User: A phenylalanine sits on a loop of the target, right beside an arginine. What site does it belong to?

Expert: It is part of a surface on the UPF0102 protein DRR11_12605, from Gammaproteobacteria, that also includes a helix, a strand and the chain's tail. Nothing here is measured: structures and outcomes alike come from a predictive model.

User: The binder is a 77-residue minibinder.

Target sequence: MAGNATRQLARRRGHKAELEALKYLKANGLTPVARNFRCRFGEVDHIMCDGNCLVFVEVRYRASSRFVSAAASVDRHKQRKLVQTAASFLSQHAEYRNHNVRFDVLAFDKAPDRQCELQWIKDAFRP

Starting binder: NPIVPMKVPVSGKSVDALVREIERLDESTTYNIRFEFEGHRYAGIMVIFYHDDGSATVVIIAERDDGRVIAFIDNVR

The predicted pose of the binder on its target:
């Protein structure tokens, strides 16, 4: 009973953060390519174009832990899953052959009685 | 996760040879790889996507020695 309501609340927070991330990225000049792409390896929240670079964006909504940076919240196992998910997308989109690729993290931190703090970590990790 | 240190000439024929060499060694579809191409050294991940007709699509996402990350995509038979 309590677990069902908690899961529903967490899903709504994640969805809101993903929508705010999309809005922010577009406002900063990125063009949407795909949203919530899923494959057998995992999922990626947003795929965007930034000029000649295809950007795979992981959105995080962090609790207010000071010692957890946005980059540190995406551990090596998750990083590898994101790279494999990107490979799956690219297998279906040959137009990005020999294209520059980047993996970004967009972290929304909880801020008291204000809009959430935002940290955009470009090129957060390498394959 | 061992790195497979291979000298890979990245072309259609070269990718075919790499895929078949790896298939003889194990059944995984994802590999850590290193290779040289057009005077640059690369390190990254190769993922193989098998199709029903026996062909495959190979995707390599790799960091070049100047720090760029580049996707290579090729089809192999």
């Amino acid at each position: 009973m309590a677990g069902n309501a908690t899961r529903q609340l967490a899903r709504r927070r994640g969805h809101k953060a993903e929508l705010e991330a999309l809005k922010y990225l577009k406002a900063n000049g990125l063009t949407p390519v795909a949203r919530n792409f899923r494959c057998r390896f995992g999922e990626v929240d947003h795929i965007m174009c930034d000029g000649n670079c295809l950007v795979f964006v992981e959105v995080r909504y962090r609790a207010s832990s000071r010692f957890v940076s946005a980059a540190a919240s995406v551990d090596r196992h998750k990083q590898r899953k994101l790279v494999q998910t990107a490979a799956s997308f690219l297998s279906q989109h040959a137009e990005y052959r020999n294209h520059n690729v980047r993996f970004d993290v967009l972290a929304f931190d909880k801020a008291p009685d204000r809009q959430c703090e935002l940290q955009w970590i470009k090129d957060a990790f390498r394959p | 996760n061992p790195i497979v240190p291979m000298k890979v000439p990245v072309s259609g024929k070269s990718v075919d040879a790499l895929v078949r060499e790896i298939e003889r060694l194990d059944e995984s579809t994802t590999y850590n790889i290193r290779f040289e191409f057009e005077g640059h050294r690369y390190a990254g991940i190769m993922v193989i996507f098998y199709h029903d007709d026996g062909s495959a699509t190979v995707v390599i996402i790799a960091e070049r020695d100047d720090g760029r990350v580049i996707a290579f995509i090729d089809n192999v038979r």

How do they meet?

Expert: The binder's sheet lies against the target helix around Ala87 and Leu90, reaching that loop residue, Phe41. One binder strand pairs with the target's Asn98 to Val101. Every replacement is in the binder, and each mutant is built on and compared with the running best.

User: Take Val69Tyr. Val69, on the pairing strand, makes a backbone hydrogen bond with the target's Val101 and packs against it and Pro127.

Expert: The mutant ranks far worse. No reliable pose emerges, perhaps because the ring is too bulky to fit between the paired strands and the tail.

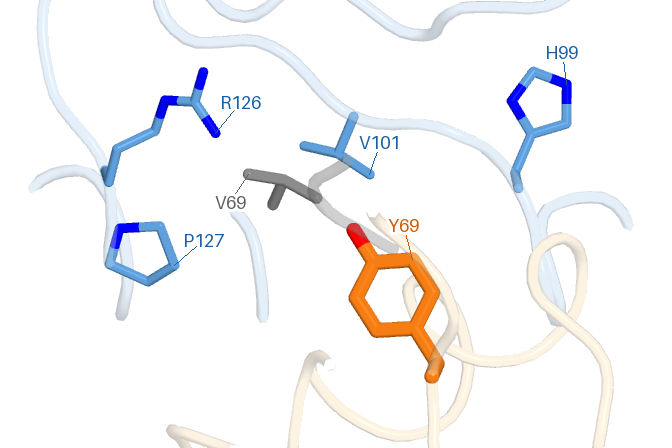
Val69Tyr near target Val101 and Pro127, with the old side chain gray, the new one orange and target residues blue. Here and below, any dashes link polar atoms that lie close in one sampled model; the text counts only contacts that most of the models share.

User: What about Thr29Leu/Ile73Val? Thr29 grazes the target's Arg40; Ile73 rests on Leu90 and Arg97, hydrogen bonding to Arg97 through the backbone.

Expert: Predicted affinity falls sharply. The model cannot place the binder confidently. Shortening Ile73 may loosen its hold on Leu90, but either replacement could be responsible.

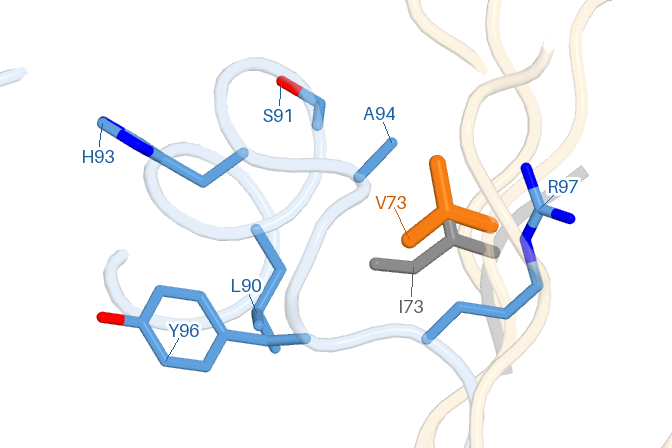
Ile73Val with target Leu90, Ala94 and Arg97.

User: And Ile33Val, at a strand position with no steady target contact?

Expert: It ranks better and becomes the running best. Val33 makes no steady contact either, so the interface doesn't explain the gain; packing within the binder might.

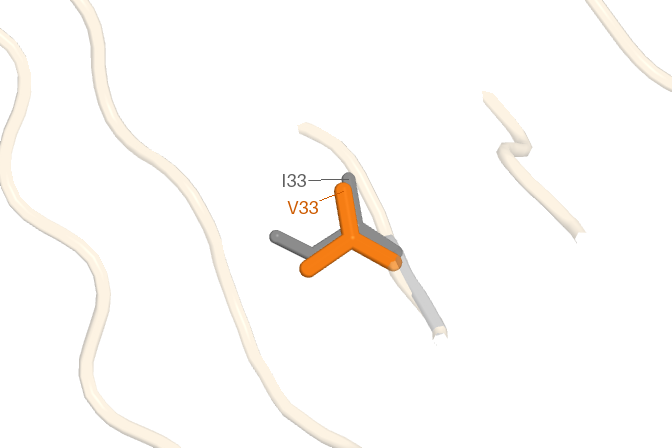
Ile33Val, with no target residue close enough to draw.

User: Phe35, on the same strand, also lacks a steady contact. What does Phe35Tyr do?

Expert: The modelled interaction gets much weaker. Tyr35 finds no partner, the pose shifts, and the binder loses packing on the target's Gln84, Arg126 and Pro127. The added hydroxyl may disturb the binder's fold.

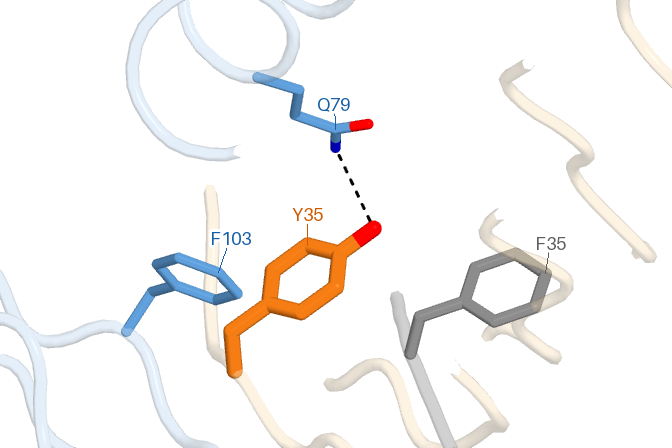
Phe35Tyr with target Gln79 and Phe103.

User: Try Phe49Leu. The ring lies against the target's Phe41, Ala87, Ser88 and Ser91.

Expert: This is expected to be a weaker binder. Leucine keeps only Phe41, apparently lacking the breadth to span loop and helix.

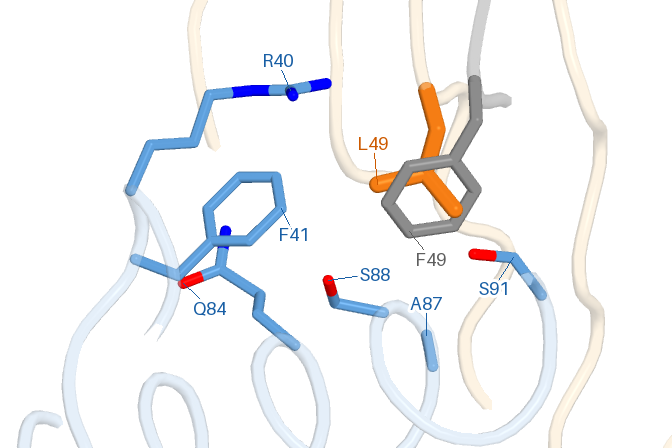
Phe49Leu with target Phe41, Ala87, Ser88 and Ser91.

User: How about Ala62Ile/Glu63Leu? Ala62 brushes the target's Pro127, and Glu63 forms a salt bridge with Arg126.

Expert: Together they are expected to reduce affinity greatly, and no dependable pose remains. Leucine cannot form a salt bridge, and isoleucine may crowd the tail; the two effects can't be separated.

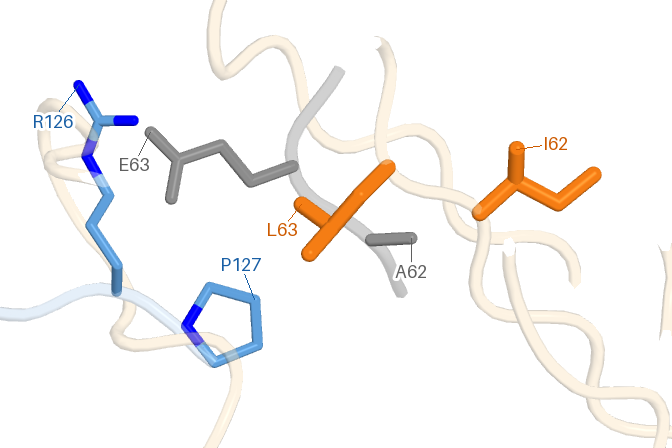
Ala62Ile/Glu63Leu with target Arg126 and Pro127.

User: What of Ile61Val? Ile61 nestles among the target's Val83, Ala86, Ala87, Leu90 and Pro127.

Expert: Predicted affinity falls steeply. Valine only skims Ala87, the pose moves, and the binder's pairing strand loses packing on Arg126, Asn98 and Leu90. Isoleucine's extra carbon seems necessary to fill this hydrophobic hollow.

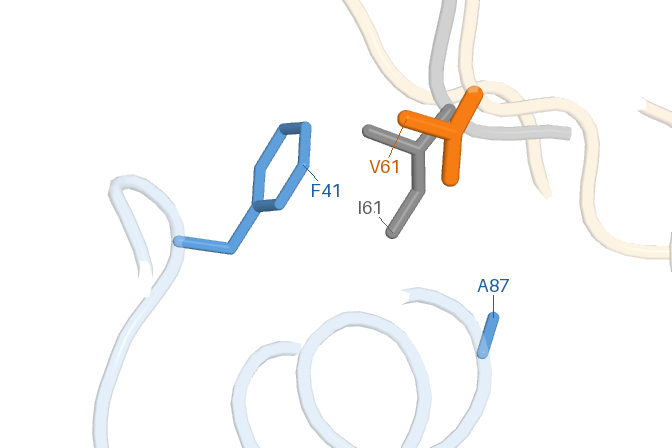
Ile61Val with target Phe41 and Ala87.

User: Consider Asp26Leu/Thr29Phe. Asp26, in a loop, has no steady contact, and Thr29 now just brushes the target's Phe41.

Expert: The pair ranks much worse. Leu26 gains a backbone hydrogen bond to the target's Arg40, and binder Asn32 bonds to Arg80. However, Phe29 finds no steady partner and binder Val47 loses Phe41, which may outweigh those gains.

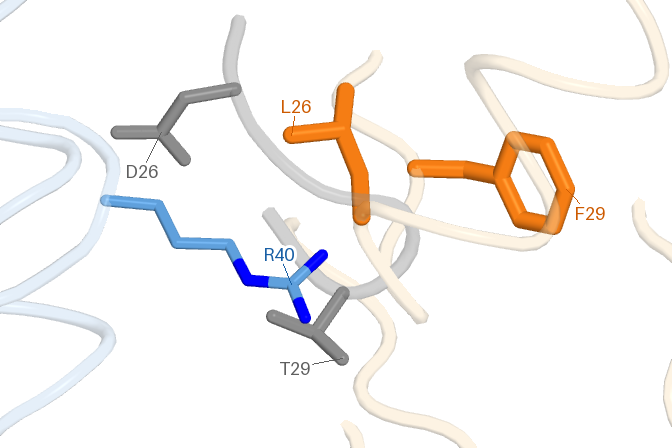
Asp26Leu/Thr29Phe with target Arg40.

User: What happens with Asn75Asp? Asn75 lies further along the pairing strand, without steady target contact.

Expert: A far weaker binder is expected. Asp75 gains no partner, the pose shifts, and binder Ala71 loses its packing on Leu90 and its backbone bond to Asn98. The new charge may unsettle the strand indirectly.

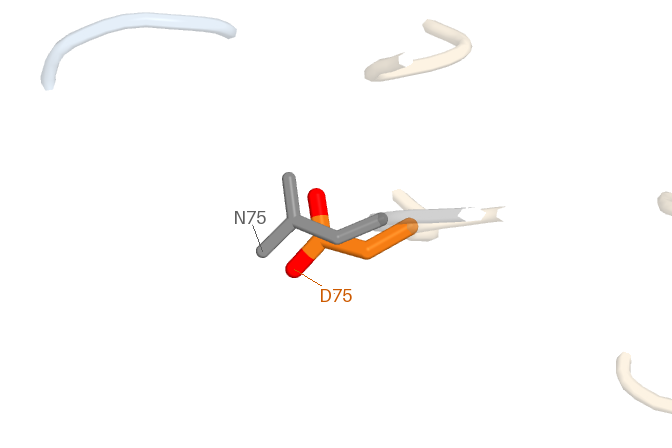
Asn75Asp, with no target residue in drawing range.

User: And Asp26Leu/Thr30Ser? Asp26 has no steady partner, while Thr30 packs against and hydrogen bonds to the target's Gln84.

Expert: The modelled interaction gets far weaker. Yet Ser30 keeps Gln84 and adds a bond to Arg80, and other contacts appear, so contacts don't account for it. Both mutants carrying Leu26 fare badly, hinting that the binder's loop prefers aspartate.

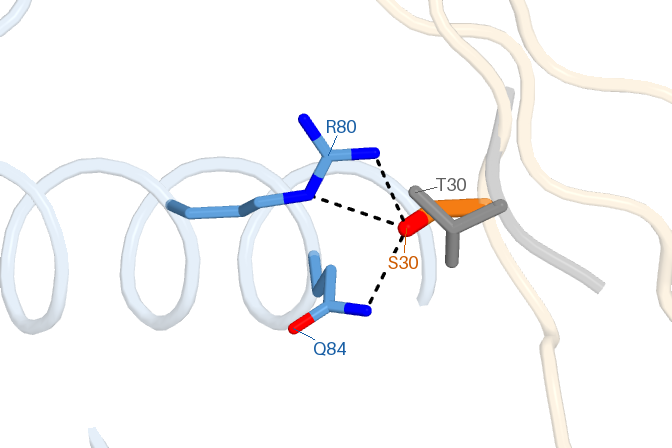
Thr30Ser with target Arg80 and Gln84.

User: Val47, within a strand, touches the target's Phe41 and Ala87. How does Val47Pro fare?

Expert: It ranks far worse. Proline keeps Ala87 but loses Phe41, while contacts with Arg80 and Gln84 appear elsewhere. Lacking a backbone amide hydrogen, proline probably distorts the sheet.

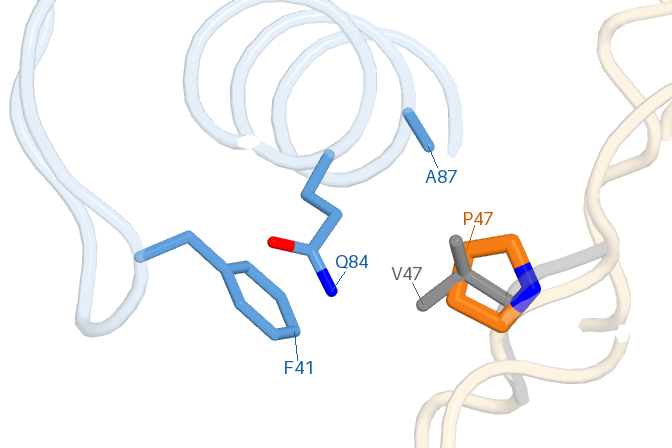
Val47Pro with target Phe41, Gln84 and Ala87.

User: What about Ala71Phe/Phe72Thr? Ala71 packs on the target's Leu90 and pairs backbones with Asn98 and His99; Phe72 grazes Asn98.

Expert: Predicted affinity falls a long way. Neither new residue holds a contact, and the shifted binder loses further packing on Leu90, Ser91 and Asn98. A ring at 71 may prise the strands apart, though Thr72 could contribute.

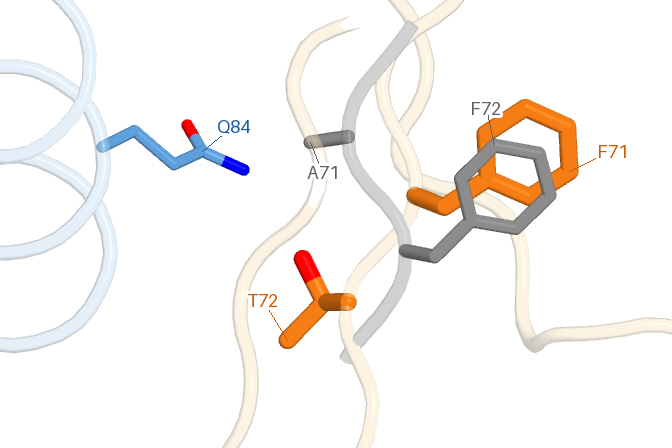
Ala71Phe/Phe72Thr with target Gln84.

User: Take Glu27Asp/Thr30Ser. Glu27, in a loop, lightly touches the target's Gln84, which Thr30 packs against and bonds to.

Expert: The ranking is essentially unchanged, and the running best stays. Asp27 settles against Phe41, while Ser30 keeps the hydrogen bond without the packing. The hydroxyl may be enough at 30.

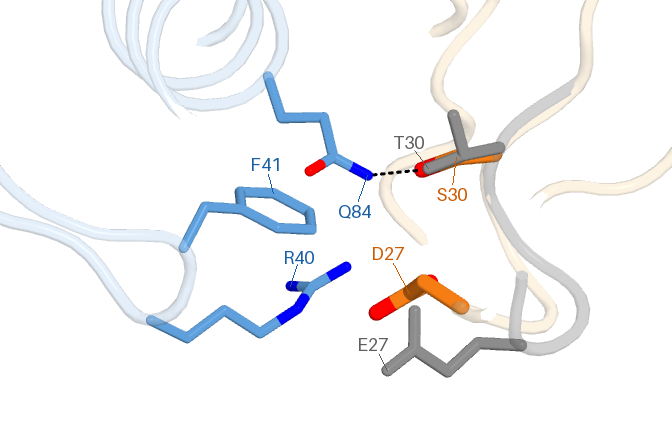
Glu27Asp/Thr30Ser with target Arg40, Phe41 and Gln84.

User: What does Phe49Lys do to the ring's place between the target's Phe41 and helix?

Expert: It is expected to reduce affinity severely. No convincing pose is found. Leucine at least keeps the position hydrophobic, whereas lysine probably puts a charge against a largely nonpolar patch.

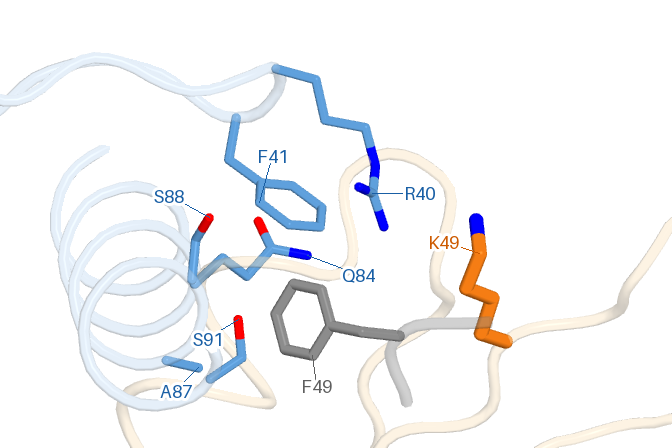
Phe49Lys with target Arg40, Phe41, Ala87 and Ser91.

User: And Gly67Gln/Ala71Arg? Gly67's backbone bonds to the target's Arg126; Ala71 touches Leu90 and pairs with Asn98 and His99.

Expert: The mutant ranks worse. Arg71 packs widely, including on Leu90 and Val101, and bonds to the backbone of Arg97 and His99. But the backbone pairing at 71 disappears, and Gln67 merely grazes Arg126. The extra contacts apparently can't replace the original hydrogen bonds.

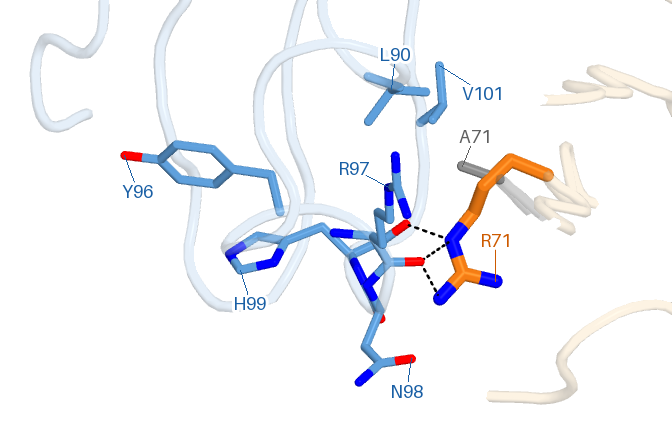
Ala71Arg with target Leu90, Arg97, Asn98, His99 and Val101.

User: Ala62 only brushes the target's Pro127. How does Ala62Glu do?

Expert: The modelled interaction gets drastically weaker, leaving no trustworthy pose. As with isoleucine here, the larger side chain may lack room, whether against the tail or within the binder.

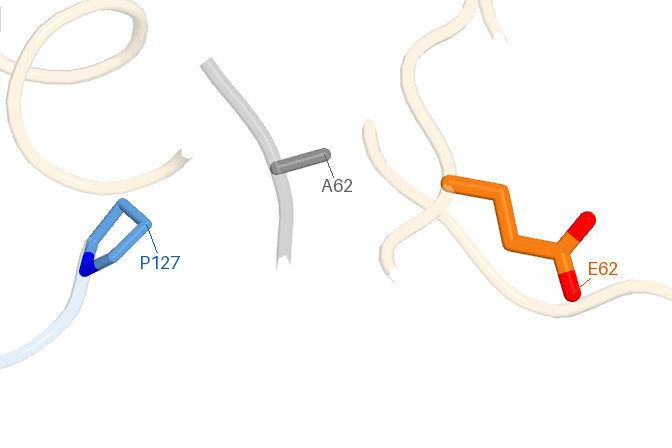
Ala62Glu with target Pro127.

User: Try Ile45Lys/Val69Thr. Ile45 rests on the target's Val83 and Pro127; Val69 pairs with Val101 and packs against it, Arg126 and Pro127.

Expert: This is expected to be a much weaker binder. Its placement is uncertain. Both replacements put polar groups beside Pro127, which plausibly spoils the hydrophobic packing, though neither is isolated.

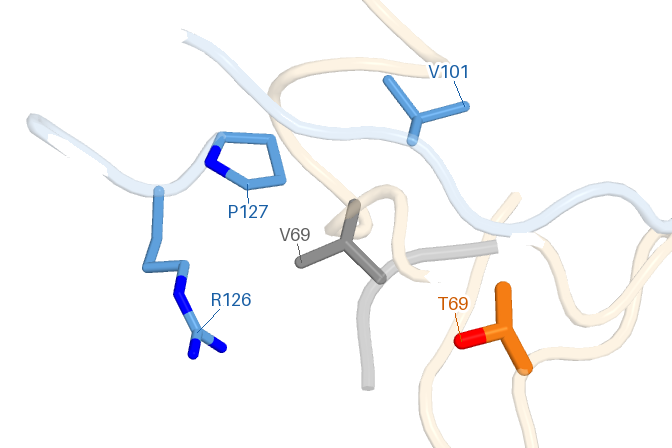
Val69Thr with target Val101, Arg126 and Pro127.

User: What about Leu18Arg/Thr30Ser? Leu18, on a strand, has no steady contact; Thr30 packs against and bonds to the target's Gln84.

Expert: Predicted affinity rises, making this the running best. Ser30 retains the hydrogen bond and Arg18 has no steady partner. Nearby, binder Glu23 gains a salt bridge with Lys81 and a bond to Gln84, and binder Leu25 meets Phe41. The pair may reposition that strand, but neither replacement alone can be credited.

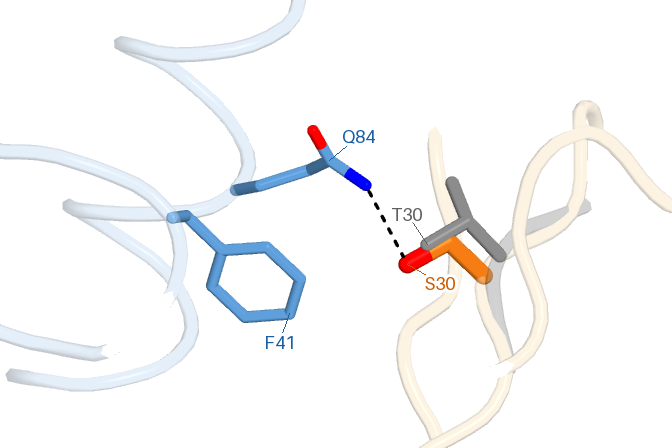
Thr30Ser with target Phe41 and Gln84.

User: Which design is best overall?

Expert: The one carrying Leu18Arg/Thr30Ser/Ile33Val. It ranks far better than the start, with a confidently predicted interface.

Its sequence: NPIVPMKVPVSGKSVDARVREIERLDESTSYNVRFEFEGHRYAGIMVIFYHDDGSATVVIIAERDDGRVIAFIDNVR

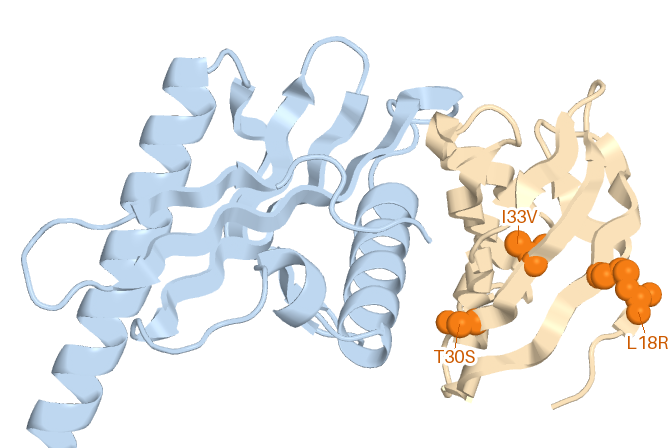
The final complex, with the target pale blue, the binder pale orange and side chains that differ from the start as orange spheres.

User: So what does this target want from a binder?

Expert: The predictions favor a closely fitted hydrophobic face. Binder Ile61 fills the hollow around the target's Val83, Ala87 and Leu90, Phe49 spans Phe41 and the helix, and Ile45, Val47, Val59 and Ile73 extend the packing. They also favor an intact pairing strand, with compact, nonpolar Val69 and Ala71 against the target's Asn98 to Val101.

At the rim, the favored design keeps acidic Glu23, Glu27 and Glu63 opposite the target's Lys81, Arg40 and Arg126, and a hydroxyl at 30 for Gln84.

The predictions argue against shrinking binder positions 49 or 61, enlarging 62, 69 or 71, placing charge in the hydrophobic face, or putting proline at 47. Positions without steady target contact also need care: they favor valine at 33 and keeping Phe35, Asn75 and probably Asp26.